Nanobody design against a Bacillota anti-sigma factor antagonist

The target is an anti-sigma factor antagonist from Bacillota: MTEEMKILGREDGKLKIALSGEVDSGNAEDFYNGVIEAYAGEPSDILFDCADLDFIDSTTLGTFVKILKRVKTDGFKMSIVNLKPKIKKLFLICSLDSIMEIA

The starting binder is a nanobody (VHH): QVQLVESGGGLVQAGGSLRLSCAASGSISSLDMVGWYRQAPGKQREVVATSLQGGYTNYADSVKGRFTISRDNDKNTVDLQMNNLKPEDTADYYCRAVKVVGISRFYEYWGQGTQVTVSS

Structure prediction before any mutation:
């Protein structure tokens, strides 16, 4: 489990995960592994709460896509909420809103 | 700056294949995202395929299993292999690239487009 990620628990059939601080190439693998470990125990929809997330890079964007592909293969959805405007813009400019729910 | 020039469009029969190529004037390895977009007459432009730095690719549901995006570092191109083409794939196809230069700062580059027509 990385310091930038916290499992909030499961609610209404969703695995809720909070992200904070900075996620980049230095910790993206730990982020991915932590999510998959929690997800694989009881596969479900995933909700990322990014209210405290301050920075991501293209590696992190790719990591979200990797998680999405795993979740979609099992028939579940991935949603991202509370992105700060500057972070949300990176998702939108890379057209990630076409493949995942961003609110 | 990066300039993008598409090629490879044309007329093809349904079920056929076509390979689009996007030549970049700058190194594609330094770009955070490269992708192909399309716009059919009277419709909004939509994403077809993207390739993020690190090798992560995404496809629109309508083209999964039929289209493949790839980077060719030797030729400095981003290619879209389109197989089992359908009339619904008829559109102008545009190459796009994004370079992130800081927090919330990015450059966006578009090509001029290449026309693909799929006849039934």
């Amino acid at each position: 489990m990385t310091e930038e990620m916290k499992i909030l628990g499961r609610e209404d059939g969703k695995l809720k995960i909070a992200l904070s601080g900075e996620v980049d190439s230095g910790n993206a693998e730990d982020f991915y592994n932590g999510v998959i470990e929690a997800y694989a125990g009881e596969p479900s929809d995933i909700l990322f709460d990014c209210a405290d997330l301050d920075f991501i890079d293209s590696t992190t964007l790719g990591t979200f896509v990797k998680i999405l592909k795993r979740v979609k293969t099992d028939g579940f959805k991935m949603s991202i909420v509370n992105l700060k405007p500057k972070i949300k813009k990176l998702f939108l400019i890379c057209s990630l809103d076409s493949i995942m729910e961003i609110a | 700056q990066v300039q993008l020039v598409e090629s490879g469009g044309g007329l093809v029969q349904a079920g056929g294949s076509l390979r689009l190529s996007c030549a970049a004037s700058g190194s594609i390895s330094s770009l955070d995202m490269v992708g192909w977009y399309r716009q059919a007459p009277g419709k909004q432009r939509e994403v077809v395929a993207t390739s993020l730095q690190g090798g992560y690719t995404n496809y629109a549901d309508s083209v999964k299993g039929r289209f493949t995006i790839s980077r060719d570092n030797d030729k400095n191109t981003v290619d879209l292999q389109m197989n089992n083409l359908k009339p619904e794939d008829t559109a102008d196809y545009y190459c796009r690239a994004v370079k992130v230069v800081g927090i919330s700062r990015f450059y966006e580059y578009w090509g001029q487009g290449t026309q693909v027509t799929v006849s039934s």

The site is mostly helical, with hydrophobic target residues such as Leu90, Ile93, Cys94 and Ile99 alongside several serines and lysines. The binder's CDR1 starts at target Ser58 and Cys94, CDR2 at Gly62, Lys66, Lys69 and Ile99, and CDR3 at Phe55 and the stretch from Lys86 to Ile93. Numbering is sequential along each chain and follows no antibody scheme.

All structures and binding effects here are computed predictions, not experimental findings. Each round makes swaps in the reference, meaning the best design so far.

In round 1, after Asn58→Asp and Phe106→Pro, the binder likely binds as before. Binder Asp58 stays against target Ile99 and adds a hydrogen bond to Ser98, while Pro106 trades target Lys89 for Leu90. Binder Ser104 loses its hydrogen bond to the backbone of target Lys86, possibly offsetting the gain. Neither swap is kept.

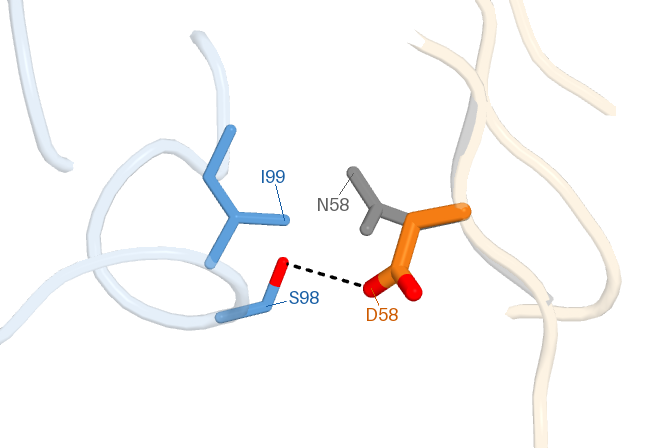
Asn58→Asp near target Ser98 and Ile99, with the old binder overlaid on the new pose, the old side chain gray, the new orange and target residues blue. Only one of the repeated predictions is pictured each time, with dashes for its possible hydrogen bonds; the text goes by what most predictions agree on, which may be fewer bonds.

In round 2, Asp32→Asn with Phe106→Pro seems to leave affinity intact. In CDR1, Asn32 keeps the hydrogen bond to target Ser58 and adds another to its backbone. Binder Ser104 switches its hydrogen bonding from target Lys86 to Ile56. The extra bonding brings no clear predicted benefit, and the reference stands.

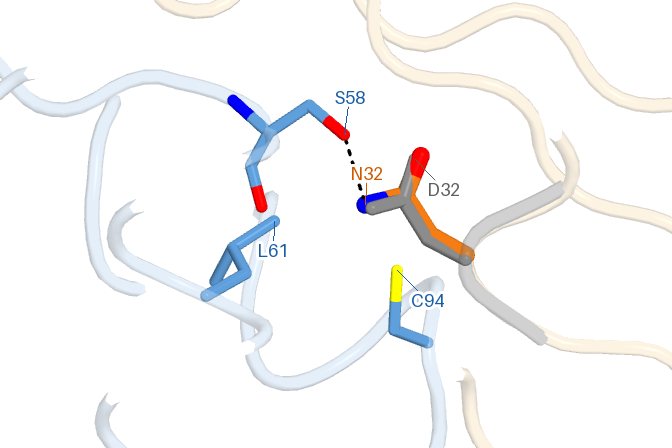
Asp32→Asn near target Ser58, Leu61 and Cys94, with the old binder overlaid on the new pose.

In round 3, the Tyr56→Ala and Phe106→Gly variant should bind about as well as the reference. Binder Ala56 meets target Val65 in place of Gly62 and Lys66, and Gly106 only grazes target Ile93. Neither aromatic ring appears essential in the starting design, which remains the reference.

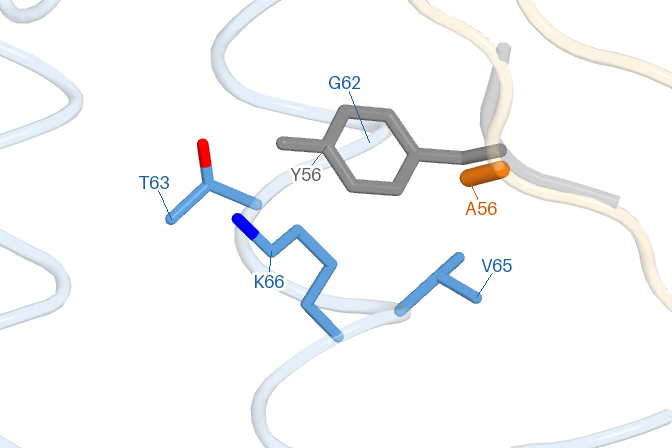
Tyr56→Ala near target Gly62, Thr63, Val65 and Lys66.

In round 4, predicted affinity following Ser104→Met and Phe106→Tyr turns out essentially unchanged. In CDR3, Met104 gives up serine's hydrogen bond but reaches target Ile87 and Leu90, and Tyr106 also picks up Leu90. Added packing may simply balance the lost bond. Neither swap is kept.

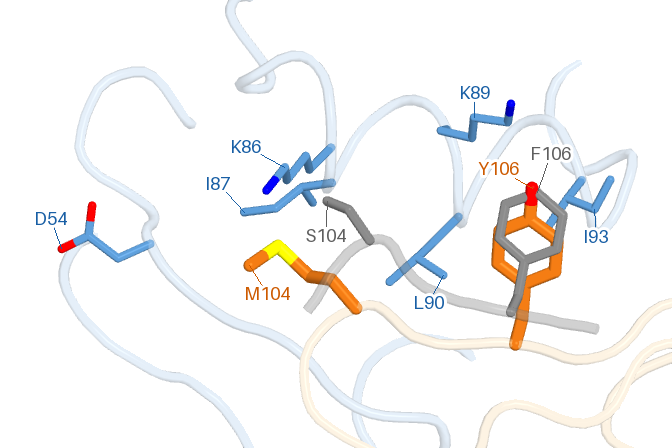
Ser104→Met and Phe106→Tyr near target Lys86, Ile87, Lys89, Leu90 and Ile93.

In round 5, the Leu52→Pro and Val98→Leu variant is probably a much weaker binder than the reference and is dropped. Before the swaps, binder Leu52 skims target Leu61, Gly62, Val65 and Cys94, and Val98 rests on target Ile93. The variant cannot be placed reliably, so there are no new contacts to compare. Proline may distort CDR2, or the larger leucine may crowd CDR3.

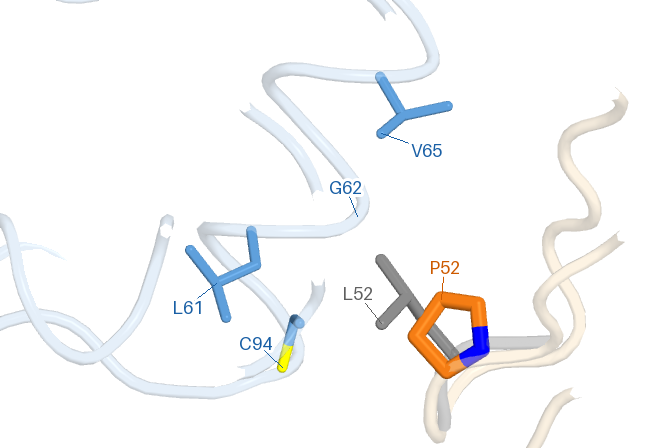
Leu52→Pro near target Leu61, Gly62, Val65 and Cys94, with the variant overlaid on the earlier pose.

In round 6, with Asp32→Asn and Gly55→Leu, predicted binding goes up sharply. Binder Gly55 has no lasting contact, whereas Leu55 lies against target Val65 and Lys66 and hydrogen-bonds through its backbone to Lys69. Elsewhere in CDR2, Leu52 gains target Ile99, and Gln53 gains target Leu61 and Gly62. Binder Asn32 still bonds to target Ser58. Leucine plausibly seats CDR2 against the helix, though neither swap is tested alone. Both enter the reference.

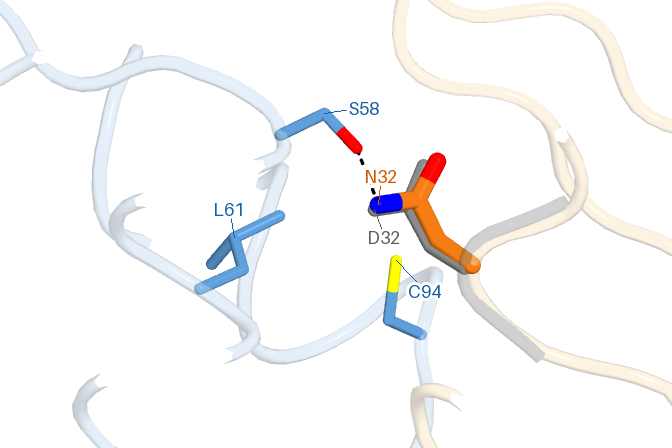
Asp32→Asn beside target Ser58, Leu61 and Cys94, with the old binder overlaid on the new pose.

In round 7, after Gln53→Met and Asn58→Asp, the binder likely binds tighter. Binder Met53 keeps glutamine's contacts with target Leu61, Gly62 and Val65 and extends to Cys94, a largely nonpolar patch that should suit a flexible hydrophobic chain. Binder Asp58 and Tyr56 gain hydrogen bonds to target Ser98 and Lys72 respectively, while Asn32 loses its bond to target Ser58. Both swaps are carried forward.

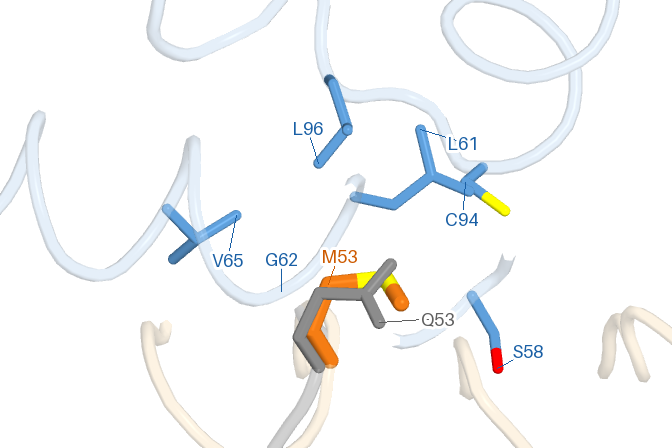
Gln53→Met near target Ser58, Leu61, Gly62, Val65, Cys94 and Leu96.

In round 8, Asp58→Leu with Phe106→Leu seems to diminish affinity greatly. Binder Leu58 still touches target Ser98 and Ile99, but its side chain cannot hydrogen-bond to the serine. Binder Leu106 keeps phenylalanine's partners, and Leu52 leaves target Ser95. The missing polar contact is a plausible cause. The reference stands.

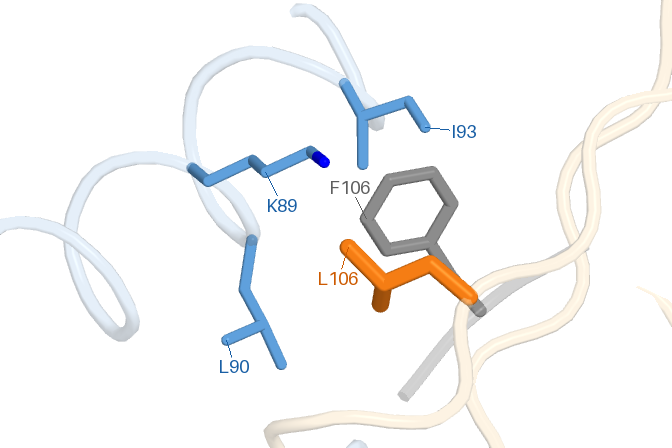
Phe106→Leu near target Lys89, Leu90 and Ile93.

In round 9, the Met33→Leu and Phe106→Pro variant should bind far less tightly than the reference. Binder Leu33 adds target Ser95 to its Cys94 contact, Pro106 lets go of target Lys89, and Ser104 gains hydrogen bonding to the backbone of target Ile56. These contacts do not explain so large a drop. The pair is set aside.

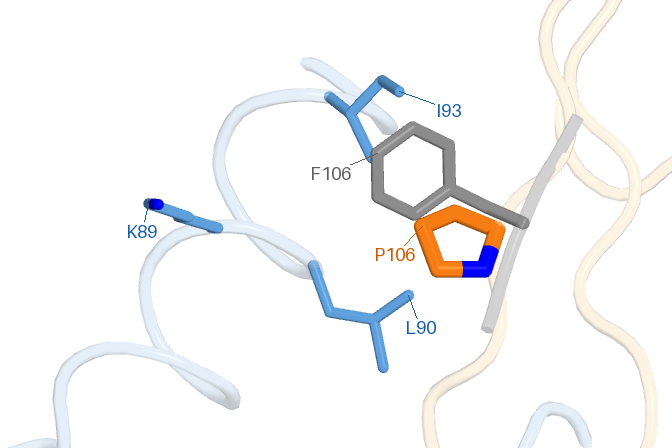
Phe106→Pro near target Lys89, Leu90 and Ile93.

In round 10, computed affinity following Tyr56→Leu, Val98→Pro, Ser104→Gly and Phe106→Ile turns out much lower. Binder Leu56 finds target Val65 and Leu68 but loses Ile99 and tyrosine's hydrogen bond to Lys72. In CDR3, Pro98, Gly104 and Ile106 give up target Cys94, Lys86 and Lys89 respectively. With losses across both loops, no single swap can be blamed, and none is kept.

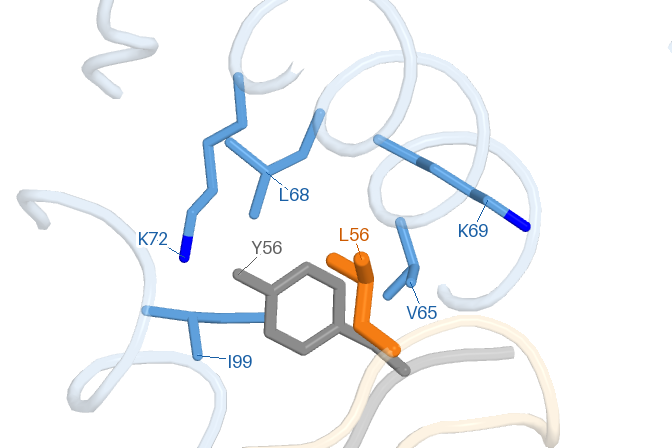
Tyr56→Leu near target Val65, Leu68, Lys69, Lys72 and Ile99.

In round 11, the Met53→Leu, Tyr56→Asn, Val98→Leu and Val100→Glu variant is probably far weaker than the reference and is dropped. No trustworthy bound structure emerges. All four original binder residues touch the target, including Val100 at target Ser58 and Leu61. Putting a charge beside that leucine while reshaping the other packing residues may be too disruptive.

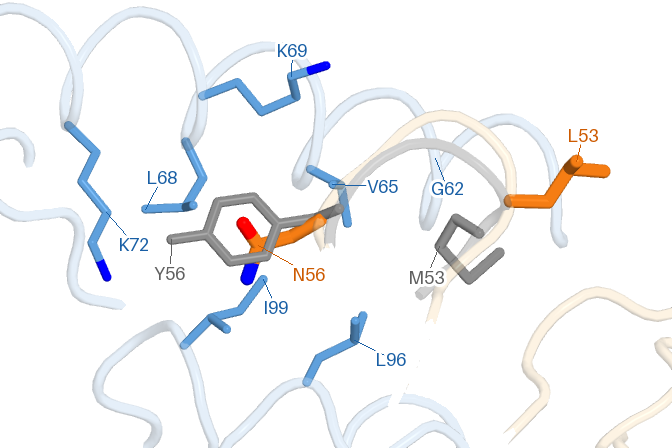
Met53→Leu and Tyr56→Asn near target Gly62, Val65, Lys69, Lys72 and Ile99, with the variant overlaid on the earlier pose.

In round 12, with Leu52→Gln, Met53→Leu, Tyr56→Glu and Phe106→Glu, modelled binding goes down. Binder Glu56 and Glu106 form salt bridges with target Lys72 and Lys89, and Gln52 hydrogen-bonds to target Ser98 and the Ser95 backbone. However, binder Leu53 misses target Leu61 and Cys94, and Leu55 leaves target Gly62 and Lys66. Polar groups pay a cost for shedding water, and their new bonds apparently do not repay the lost packing. The reference stands.

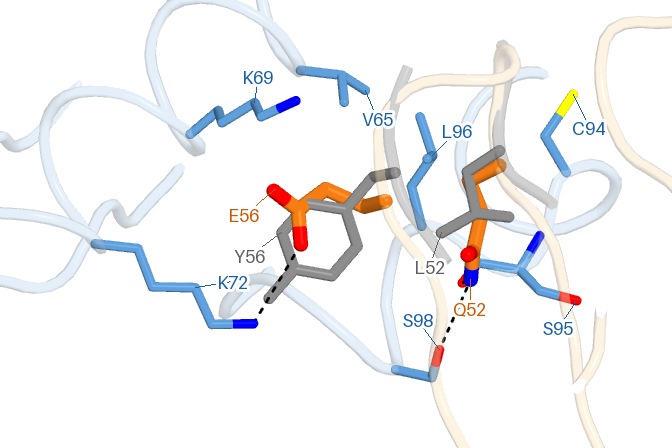
Leu52→Gln and Tyr56→Glu near target Val65, Lys72, Ser95, Leu96 and Ser98.

In round 13, after Leu52→Ile and Phe106→Pro, the binder likely binds as before. Binder Ile52 covers target Ser95, Leu96 and Ile99 just as leucine does, consistent with their similar size and chemistry. Binder Pro106 again loses target Lys89, while Ser104 bonds to the backbone of target Ile56. The reference is unchanged.

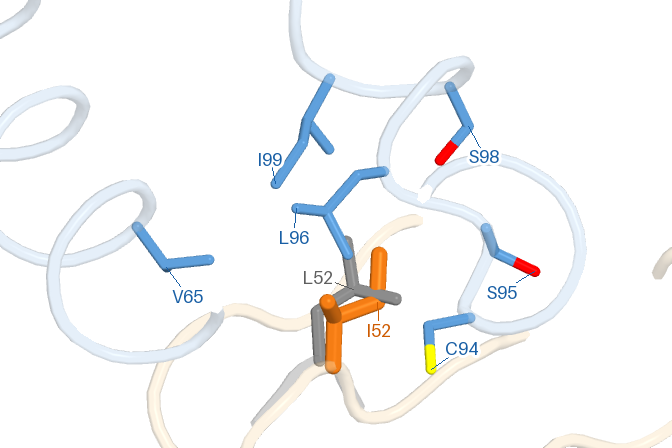
Leu52→Ile near target Val65, Cys94, Ser95, Leu96, Ser98 and Ile99.

In round 14, combining Met33→Leu, Leu55→Lys, Ile103→Val and Ser104→Thr seems to diminish affinity severely. Binder Lys55 keeps the backbone bond to target Lys69 but loses Val65 and Lys66, while the other swapped positions keep their partners. Lost packing and a positive charge near target lysines may both contribute. Nothing is carried forward.

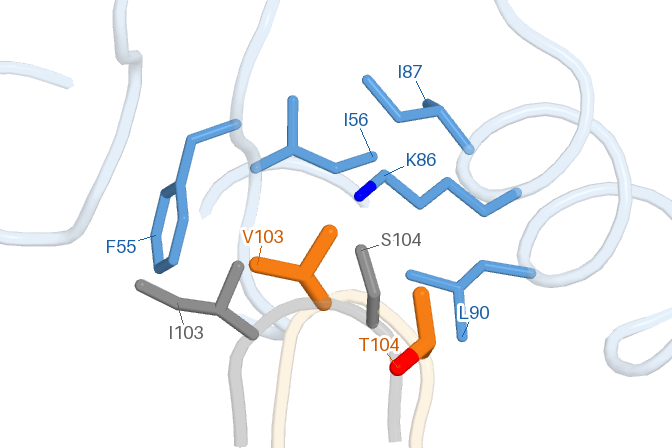
Ile103→Val and Ser104→Thr near target Phe55, Ile56, Lys86, Ile87 and Leu90.

In round 15, the Met53→Tyr and Val100→Pro variant should bind much less tightly than the reference. Binder Tyr53 loses target Cys94, and Leu55 loses target Gly62, although Pro100 adds target Leu90 and Cys94. A rigid ring may fit less well than methionine, or proline may strain CDR3. Both swaps are dropped.

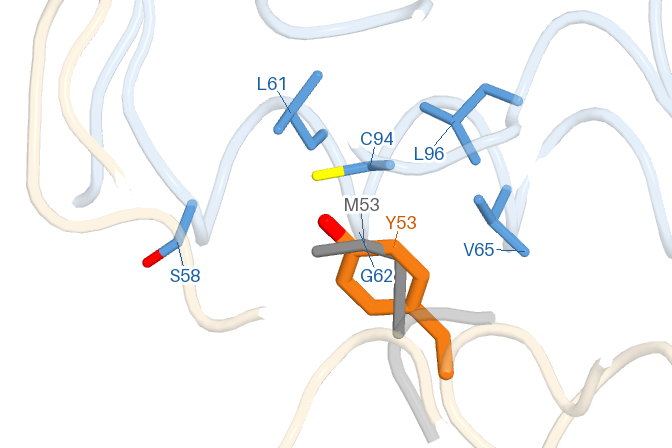
Met53→Tyr near target Ser58, Leu61, Gly62, Val65, Cys94 and Leu96.

In round 16, predicted affinity following Leu52→Ile and Thr57→Leu turns out higher. Binder Ile52 keeps the same partners, and position 57 has no stable target contact before or after. Binder Met53, however, now reaches target Leu96. The swapped residues' own contacts do not explain the gain, which may come from a subtle reshaping of CDR2. Both swaps enter the reference.

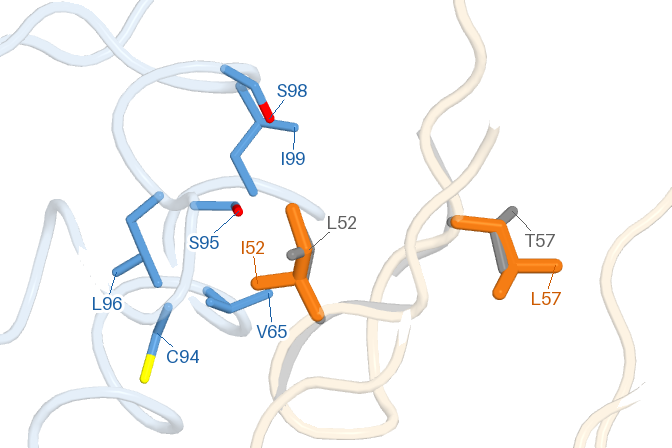
Leu52→Ile and Thr57→Leu with target Val65, Cys94, Ser95, Leu96, Ser98 and Ile99.

In round 17, the Asn32→Glu, Met53→Ala, Ile103→Phe and Arg105→His variant is probably a far weaker binder than the reference. Binder Met53 spans target Ser58, Leu61, Gly62, Val65, Cys94 and Leu96, of which alanine retains only Val65. Contacts at the other swapped positions change little, so emptying this hydrophobic patch is the likeliest explanation. The reference stands.

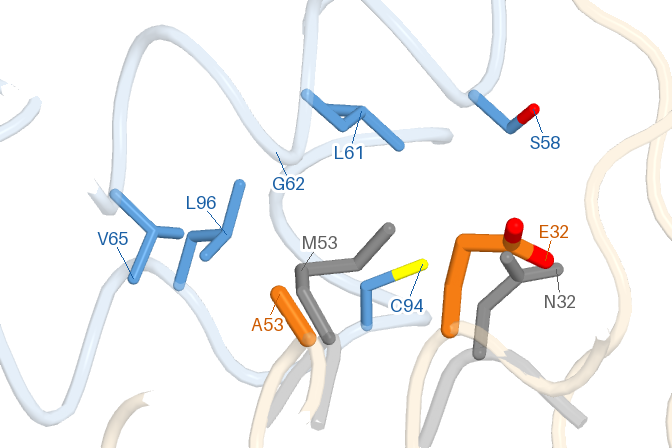
Met53→Ala and Asn32→Glu near target Ser58, Leu61, Gly62, Val65, Cys94 and Leu96.

In round 18, with Met33→Leu, Gly102→Arg, Ile103→Asp and Phe106→Pro, expected binding goes up. Binder Arg102 and Asp103 only brush target Phe55, while Ser104 settles against it and bonds to the backbone of target Ile56. Binder Leu33 adds target Ser95, and Pro106 holds target Leu90 and Ile93. Those last two swaps fare badly together in round 9, so their effect seems to depend on the new CDR3 residues or the altered CDR2. All four are kept.

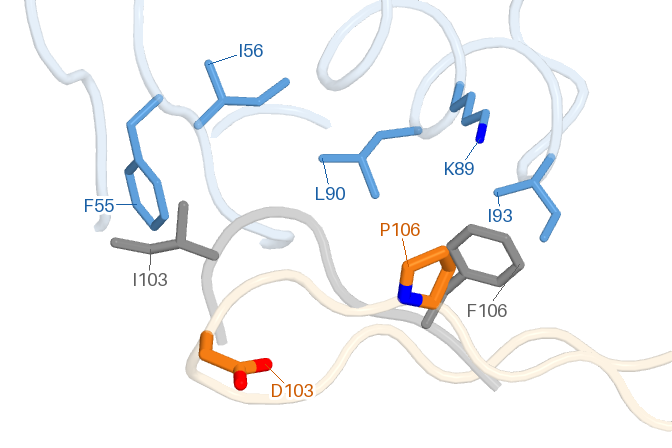
Phe106→Pro and Ile103→Asp near target Phe55, Ile56, Lys89, Leu90 and Ile93.

In round 19, after Tyr56→Phe and Pro106→Asp, the binder likely binds much more loosely. Binder Phe56 keeps tyrosine's partners and adds target Val65, but Asp106 comes away from target Leu90 and Ile93, a nonpolar surface that probably disfavors a short, charged side chain. Binder Ile52 also loses target Leu96, and Met53 loses target Ser58 and Gly62. Neither swap is kept.

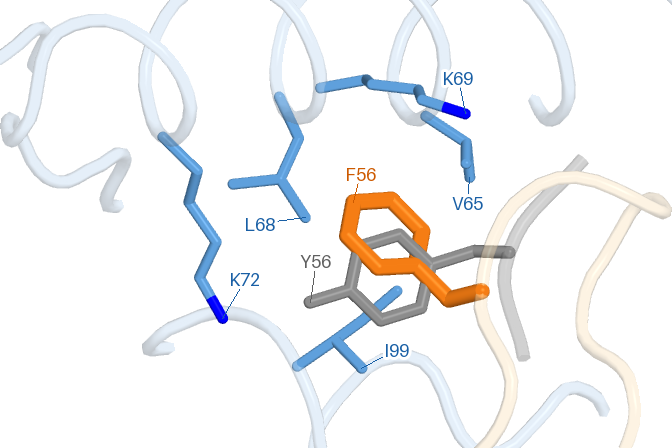
Tyr56→Phe near target Val65, Leu68, Lys69, Lys72 and Ile99.

The best design overall comes from round 18, with a confidently modelled interface and far better predicted binding than the start: QVQLVESGGGLVQAGGSLRLSCAASGSISSLNLVGWYRQAPGKQREVVATSIMGLYLDYADSVKGRFTISRDNDKNTVDLQMNNLKPEDTADYYCRAVKVVRDSRPYEYWGQGTQVTVSS

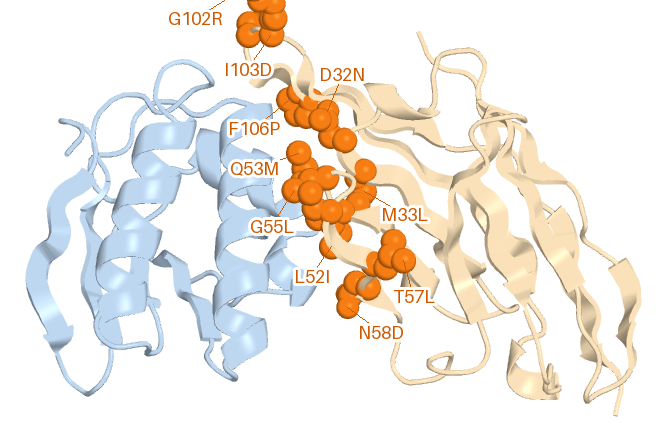
The whole final complex, with the target pale blue, the binder pale orange and side chains that differ from the start as orange spheres.

The predictions favor a hydrophobic CDR2 laid across the target's helices. In the binder, this means an aliphatic residue at 52 for target Leu96 and Ile99, a flexible methionine at 53 reaching from target Leu61 to Cys94, leucine at 55 for target Val65 and Lys66, and tyrosine at 56 for target Leu68, Lys69 and Lys72. Aspartate at binder position 58 supplies a hydrogen bond to target Ser98.

In the other loops, they favor modest nonpolar side chains: binder Leu33 on target Cys94, Val98 on target Ile93, Val100 on target Ser58, and Pro106 on target Leu90 and Ile93, with the choices at 33 and 106 depending on context. Binder Arg96 and Ser104 add hydrogen bonds to the target backbone.

Because swaps always come in groups, the cautions are inferences. The predictions lean against replacing binder Met53 or Val98, replacing Tyr56 once CDR2 is seated, and placing lysine at 55, leucine at 58 or an acid at 106. Above all, they favor preserving hydrophobic packing over trading it for salt bridges to the target's lysines.